# Fitting a minibinder to a charged helix and its neighboring loop

How can a small protein grip a surface crowded with charges? This site, on a DUF2188 domain-containing protein from Burkholderiales, mixes glutamates and basic residues with small nonpolar side chains along a helix and a nearby loop. Covering a charge costs it contact with water, so a binder must offer it a partner or leave it exposed.

Target sequence: MAAIRYTKADWVAQADIQELAGGKYRGVVLISRDHGDASEDREHTVEAASDSPEEALEEAKALAHRILANVTPDERYR

Starting binder sequence: SSPAEQKLVAKIINFLKRIAKKVKNSDDESAKKELTDIGKAYITFMVLENADLVGSPEKLIAKLLGVFFELLAQQ

Folding the sequences together gives this model.
């Protein structure tokens, strides 16, 4: 399953899934800066597991969008 | 509304119902906040990704946020 990539300004979010034991899945998002002066890569996981890889991926995509909204002044708050 | 818009709304509402159930079943306030934020982000993401299918993306987002908060309030 290929990661889905979102960009906003110079930030990149990659939404993917992680297979867990027992046929469960968890959404994951890797956040990085496009210009590589950063060991600033951060991995975020959706804490709740899902029984469906499709649902886990939808959750990861939503999380990626939420994180990218927080890196721009127009959507950072509030 | 169009059949395509109705299909989009139904998909979003089904996702929101699933998220609300996970919030209700969670013991952890941090996890509840994360799941709530995920539901809100999903609404915005899905409506804007499919903005060509809807009449007013802003009005639909607001309506779906209302539906989501109603789902979260149910016990």
């Amino acid at each position: 399953m290929a990661a889905i990539r979102y960009t906003k300004a110079d930030w990149v979010a990659q939404a993917d899934i992680q297979e867990l034991a027992g046929g469960k899945y968890r959404g994951v998002v890797l956040i990085s800066r496009d210009h590589g002066d950063a060991s600033e890569d951060r991995e975020h996981t959706v804490e709740a597991a899902s029984d469906s890889p499709e649902e886990a991926l939808e959750e990861a995509k939503a999380l990626a969008h939420r994180i990218l909204a927080n890196v721009t002044p127009d959507e950072r708050y509030r | 509304s169009s059949p395509a818009e109705q299909k989009l709304v139904a998909k979003i509402i089904n996702f929101l119902k699933r998220i609300a159930k996970k919030v209700k079943n969670s013991d952890d306030e941090s996890a509840k906040k994360e799941l709530t934020d995920i539901g809100k982000a999903y609404i915005t993401f899905m409506v804007l990704e499919n903005a060509d299918l809807v009449g007013s993306p802003e009005k639909l987002i607001a309506k779906l946020l209302g539906v989501f908060f109603e789902l979260l309030a149910q016990q």

All structures and outcomes here come from computational prediction, and none has been measured. Each trial makes a mutation in the parent, meaning the best design so far.

## The acidic patch

The binder's Lys22, in helix 1, forms a salt bridge with target Glu59 and hydrogen-bonds to Ser50 and the backbone of Ala49. What does K22H do?

Predicted affinity falls, and the variant cannot be placed reliably on the target. Histidine is shorter and mostly neutral, so it probably cannot stand in for lysine's charged tip.

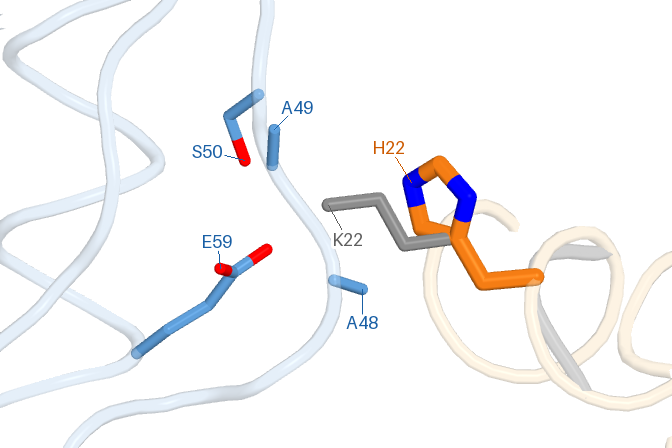
K22H overlaid on the parent's pose, with the old side chain gray, the new one orange, and target Ala48, Ala49, Ser50 and Glu59 blue. Throughout, dashed lines are the polar contacts of just the one model drawn; only those that persist from model to model count as bonds in the text.

K22Y replaces the same lysine, the partner of target Ala49, Ser50 and Glu59. How does tyrosine fare?

Again predicted affinity falls, with no dependable binding arrangement. Tyrosine has reach and can hydrogen-bond, which suggests that the position needs charge or flexibility too.

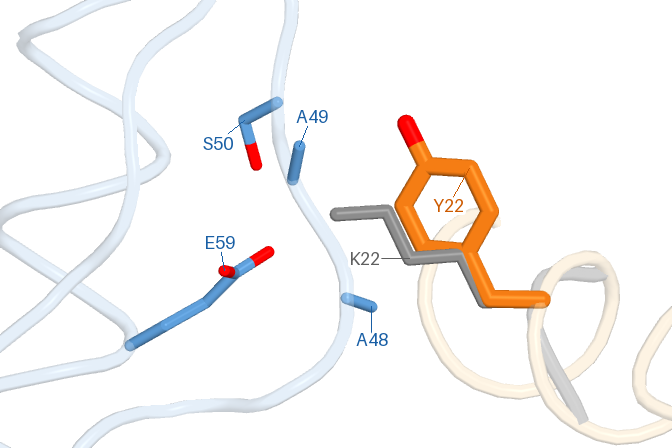
K22Y overlaid on the parent's pose, near target Ala48, Ala49, Ser50 and Glu59.

## The middle of helix 2

Binder Asp37 rests against target Arg66 and forms a salt bridge with it. What follows from D37T?

Predicted affinity holds steady, and the parent stays. Thr37 still touches Arg66 without the bridge, while binder Lys33 no longer sits near that like charge. The effects may cancel, or the bridge may be worth little.

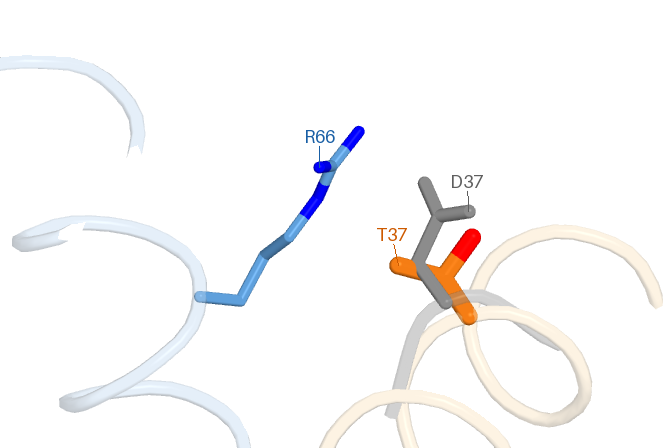
D37T beside target Arg66.

Binder Ile38 contacts Val46 in the target's loop. What happens when I38L moves the side chain's branch point?

There is little change in predicted affinity, so isoleucine remains. Leu38 meets target Glu59, Ala62 and Leu63 instead, while binder Ile19 leaves Glu59 and binder Glu34 loses its hydrogen bond to the Glu47 backbone. Gains and losses seem to balance.

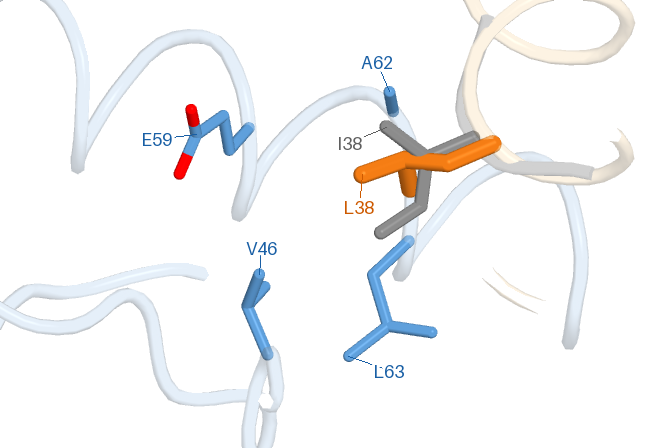
I38L among target Val46, Glu59, Ala62 and Leu63.

## Around the target's glutamates

Binder Phe15 lies across target Glu58 and Glu59. How does F15R, which brings a positive charge, compare?

Predicted affinity falls, and the modelled complex becomes uncertain. The ring may supply packing against the glutamates' carbon chains that an opposite charge does not replace.

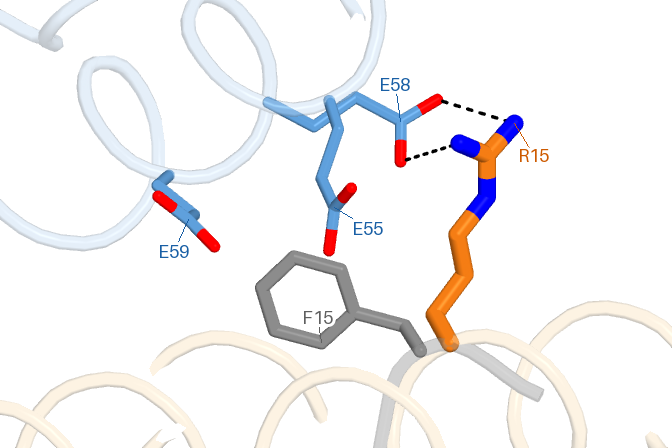
F15R near target Glu55, Glu58 and Glu59.

Binder Leu35 sits against target Ala48. What is the effect of L35W?

The mutation lowers predicted affinity and leaves no trustworthy placement. Tryptophan is probably too bulky to fit so close to the loop.

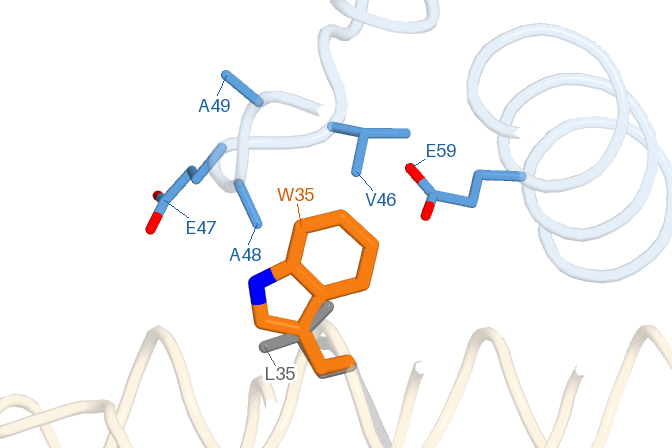
L35W overlaid on the parent's pose, by target Val46, Glu47, Ala48, Ala49 and Glu59.

Binder Arg18 leans on target Glu55 and forms salt bridges with it and Glu59. Does R18K make a difference?

Predicted affinity is about the same, and arginine stays. Lys18 keeps the Glu55 interactions but lacks the Glu59 bridge, and binder Phe45 loses contact with target Lys61. A positive charge beside Glu55 appears sufficient.

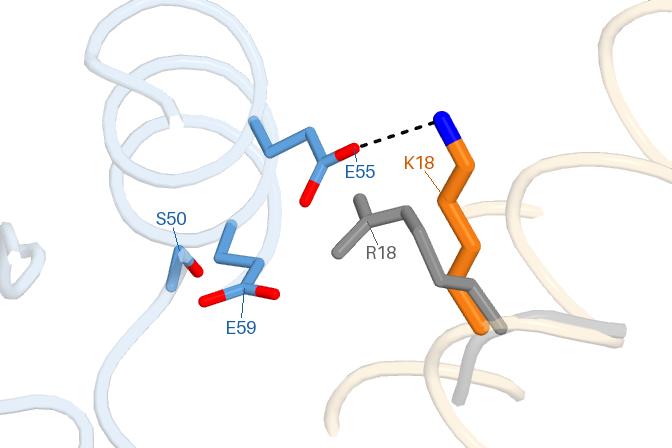
R18K with target Ser50, Glu55 and Glu59.

## The basic stretch of the target helix

Binder Phe45 touches target Tyr6, Lys61 and His65. What comes of F45D?

Predicted affinity falls, with no convincing model of the complex. Aspartate could in principle pair with Lys61, but it probably gives up too much nonpolar surface.

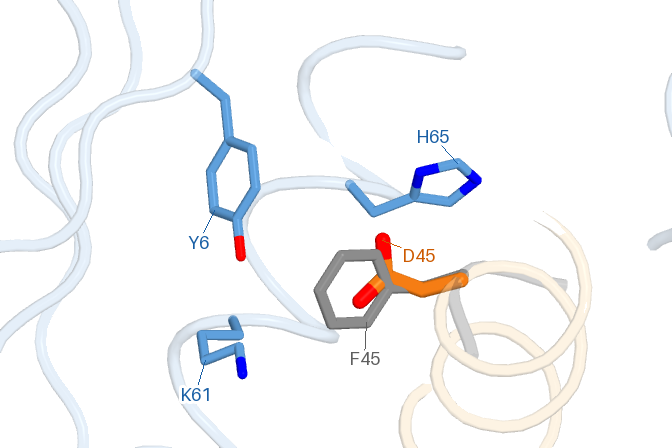
F45D near target Tyr6, Lys61 and His65.

Binder Ala41 nestles against target Arg66. How does the design respond to A41D?

Its predicted affinity falls, and its position on the target is unresolved. Despite the nearby arginine, a carboxylate may lack both room and water in this spot.

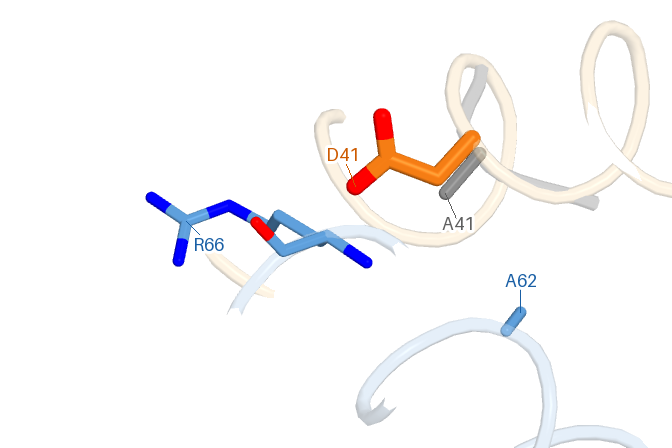
A41D beside target Ala62 and Arg66.

F45M puts a flexible side chain in place of the binder ring that meets target Tyr6, Lys61 and His65. What results?

Predicted affinity rises sharply, and this variant becomes the parent. Met45 keeps Lys61 and His65 but leaves Tyr6, and binder Lys22 gains contact with target Ala48. Methionine, nonpolar unlike aspartate, may fit more easily than a rigid ring, though the contacts alone do not explain so large a gain.

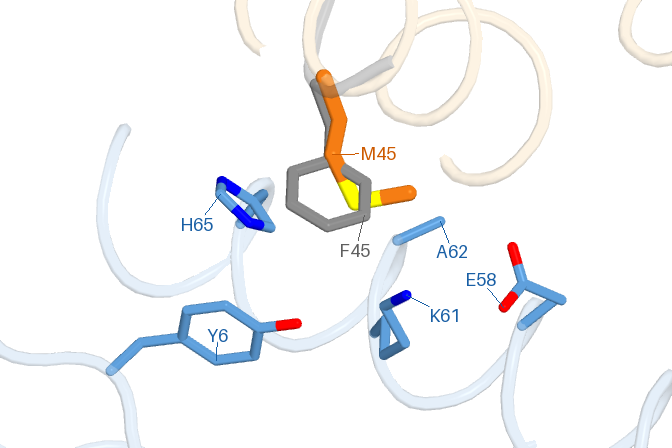
F45M among target Tyr6, Glu58, Lys61, Ala62 and His65.

## Helix 3, behind the interface

Binder Phe69 makes no consistent contact with the target. What does F69A change?

Predicted affinity stays level, and the mutation is not kept. Ala69 has no steady partner either, which likely explains the indifference.

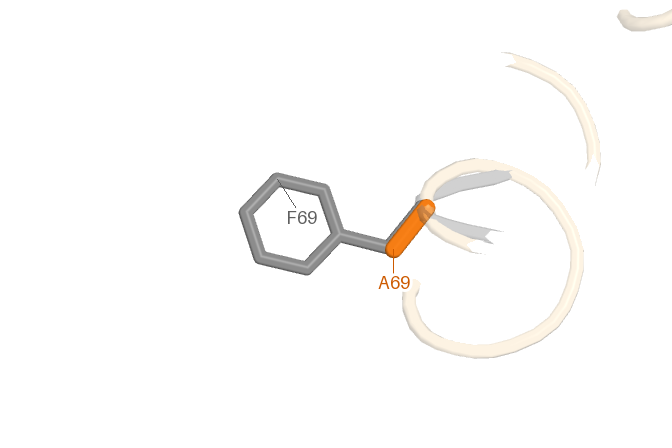
F69A, with no target residue close enough to draw.

## Along the target's loop

Asp28, in a binder loop, lies close to the similarly charged target Glu47. How does D28S fare?

Predicted affinity rises, and D28S joins F45M in the parent. Binder Ser28 and Ser30 now hydrogen-bond to Glu47, although Lys22 loses its contact with target Ala48. Replacing repulsion with hydrogen bonding is the likely benefit.

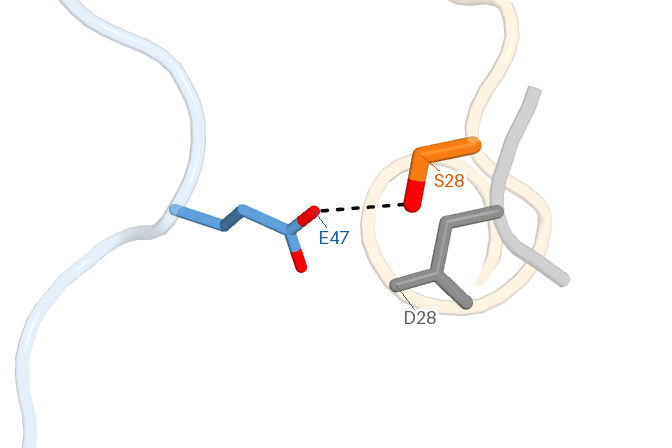
D28S beside target Glu47.

Binder Ala31 touches that same Glu47. What does A31H bring?

It brings a fall in predicted affinity. His31 still touches Glu47 and binder Lys22 regains target Ala48, but Ser28 and Ser30 lose their hydrogen bonds. The ring probably crowds the glutamate away from these binder serines.

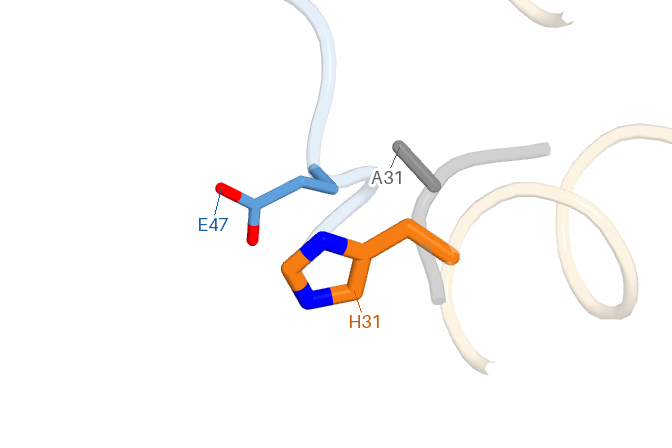
A31H beside target Glu47.

In this parent, binder Ile38 spans target Val46 and Leu63. What happens when I38V shortens it by a carbon?

Predicted affinity falls steeply. Val38 reaches only Leu63, binder Leu35 parts from target Ala48, and the serines release Glu47. Binder Arg18 gains a bridge to Glu59 and Lys22 a contact with Ala48, without making up the loss. Since leucine was tolerated in an earlier parent, size seems to matter here, perhaps for seating helix 2.

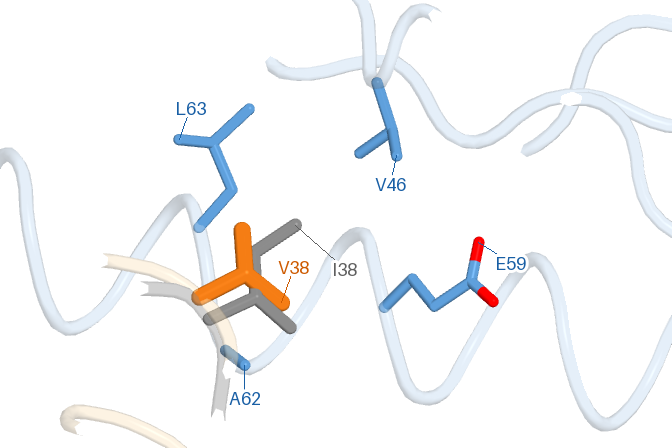
I38V among target Val46, Glu59, Ala62 and Leu63.

Binder Glu34 lies against target Val46 and hydrogen-bonds to the backbone of Glu47. What is the outcome of E34Q?

Predicted affinity rises, and the mutation is carried forward. Gln34 keeps those contacts and adds a hydrogen bond to the backbone of Thr45, in a target strand. Binder Ser28 and Tyr42 lose their hydrogen bonds to target Glu47 and Glu58, respectively. The amide probably helps by donating a hydrogen bond, which a carboxylate cannot, and by removing negative charge near Glu47.

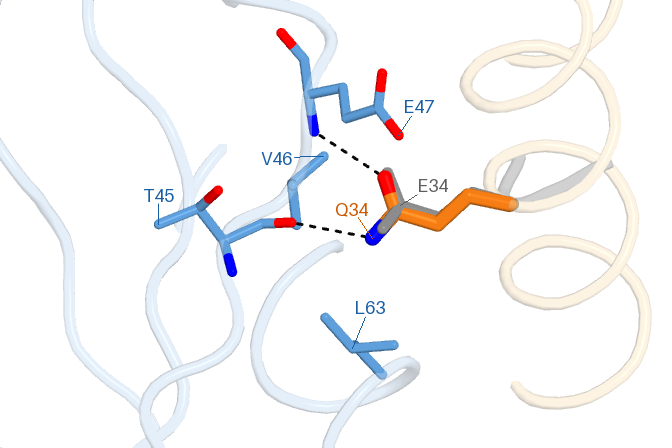
E34Q with target Thr45, Val46, Glu47 and Leu63.

## Helix 3 and the Arg66 edge

Binder Phe69 still has no regular target partner. How does F69A behave in the updated parent?

Once more predicted affinity is essentially unchanged, and phenylalanine stays. Ala69 also makes no lasting contact, consistent with a position outside the interface.

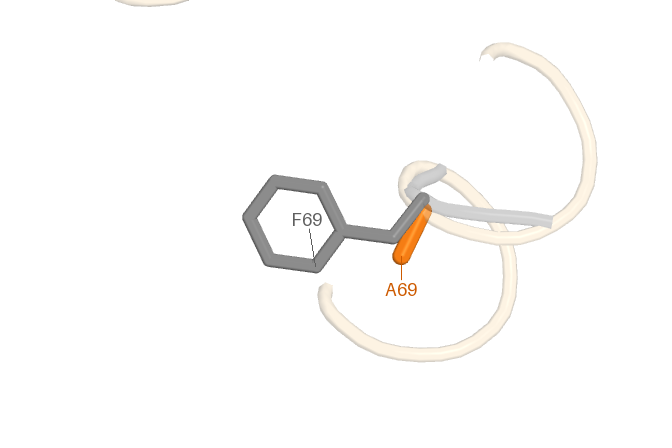
F69A in the updated parent, with no target residue near enough to show.

Binder Asp37 retains its packing and salt bridge with target Arg66. What does D37L do?

Predicted affinity hardly moves, so the parent is retained. Leu37 lies against Arg66, binder Met45 gains target Ala62, and binder Arg18 loses its packing against Glu55. Together with D37T, this suggests that the bridge is dispensable.

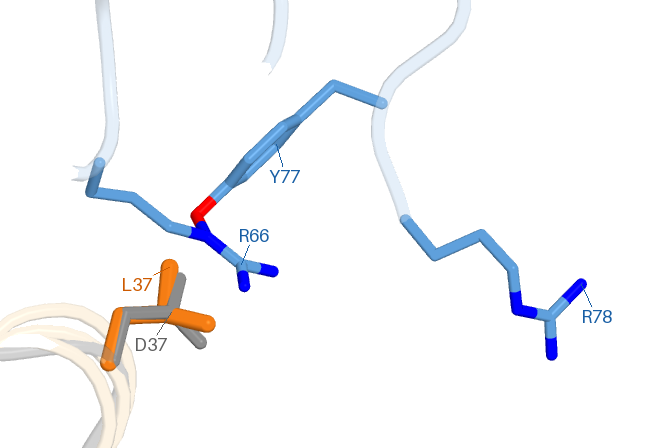
D37L near target Arg66, Tyr77 and Arg78.

## The whole interface

The best design is F45M+D28S+E34Q, with predicted affinity far above that of the start.

Final binder sequence: SSPAEQKLVAKIINFLKRIAKKVKNSDSESAKKQLTDIGKAYITMMVLENADLVGSPEKLIAKLLGVFFELLAQQ

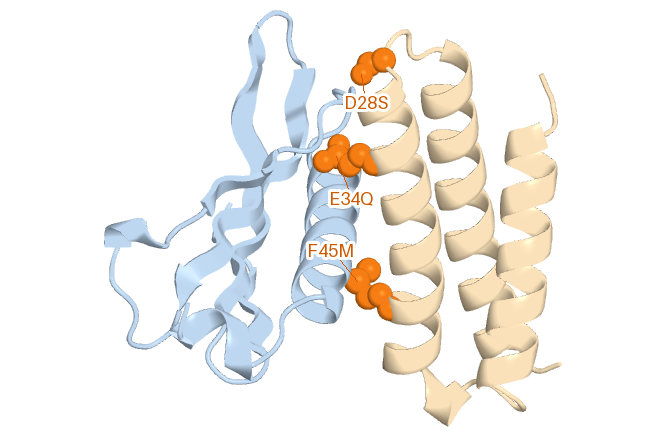
The final complex, with the target pale blue, the binder pale orange and the side chains of F45M+D28S+E34Q as orange spheres.

On binder helix 1, the predictions favor Lys22 to link target Glu59 with the loop, arginine or lysine at 18 for Glu55, and Phe15 across the glutamates' carbon chains. On helix 2 they favor nonpolar side chains of well-matched size: alanine at 31 and 41, leucine at 35, isoleucine or perhaps leucine at 38, and especially flexible methionine at 45. Near target Glu47, they favor neutral polar groups, such as binder Ser28, Ser30 and Gln34. Binder positions 37 and 69 tolerate the replacements tried.

The predictions disfavor acids at binder positions 28, 34, 41 and 45, rings at 22, 31 and 35, arginine at 15, and a shorter side chain at 38. A nearby opposite charge on the target is not, in these models, reason enough to give up a close nonpolar fit.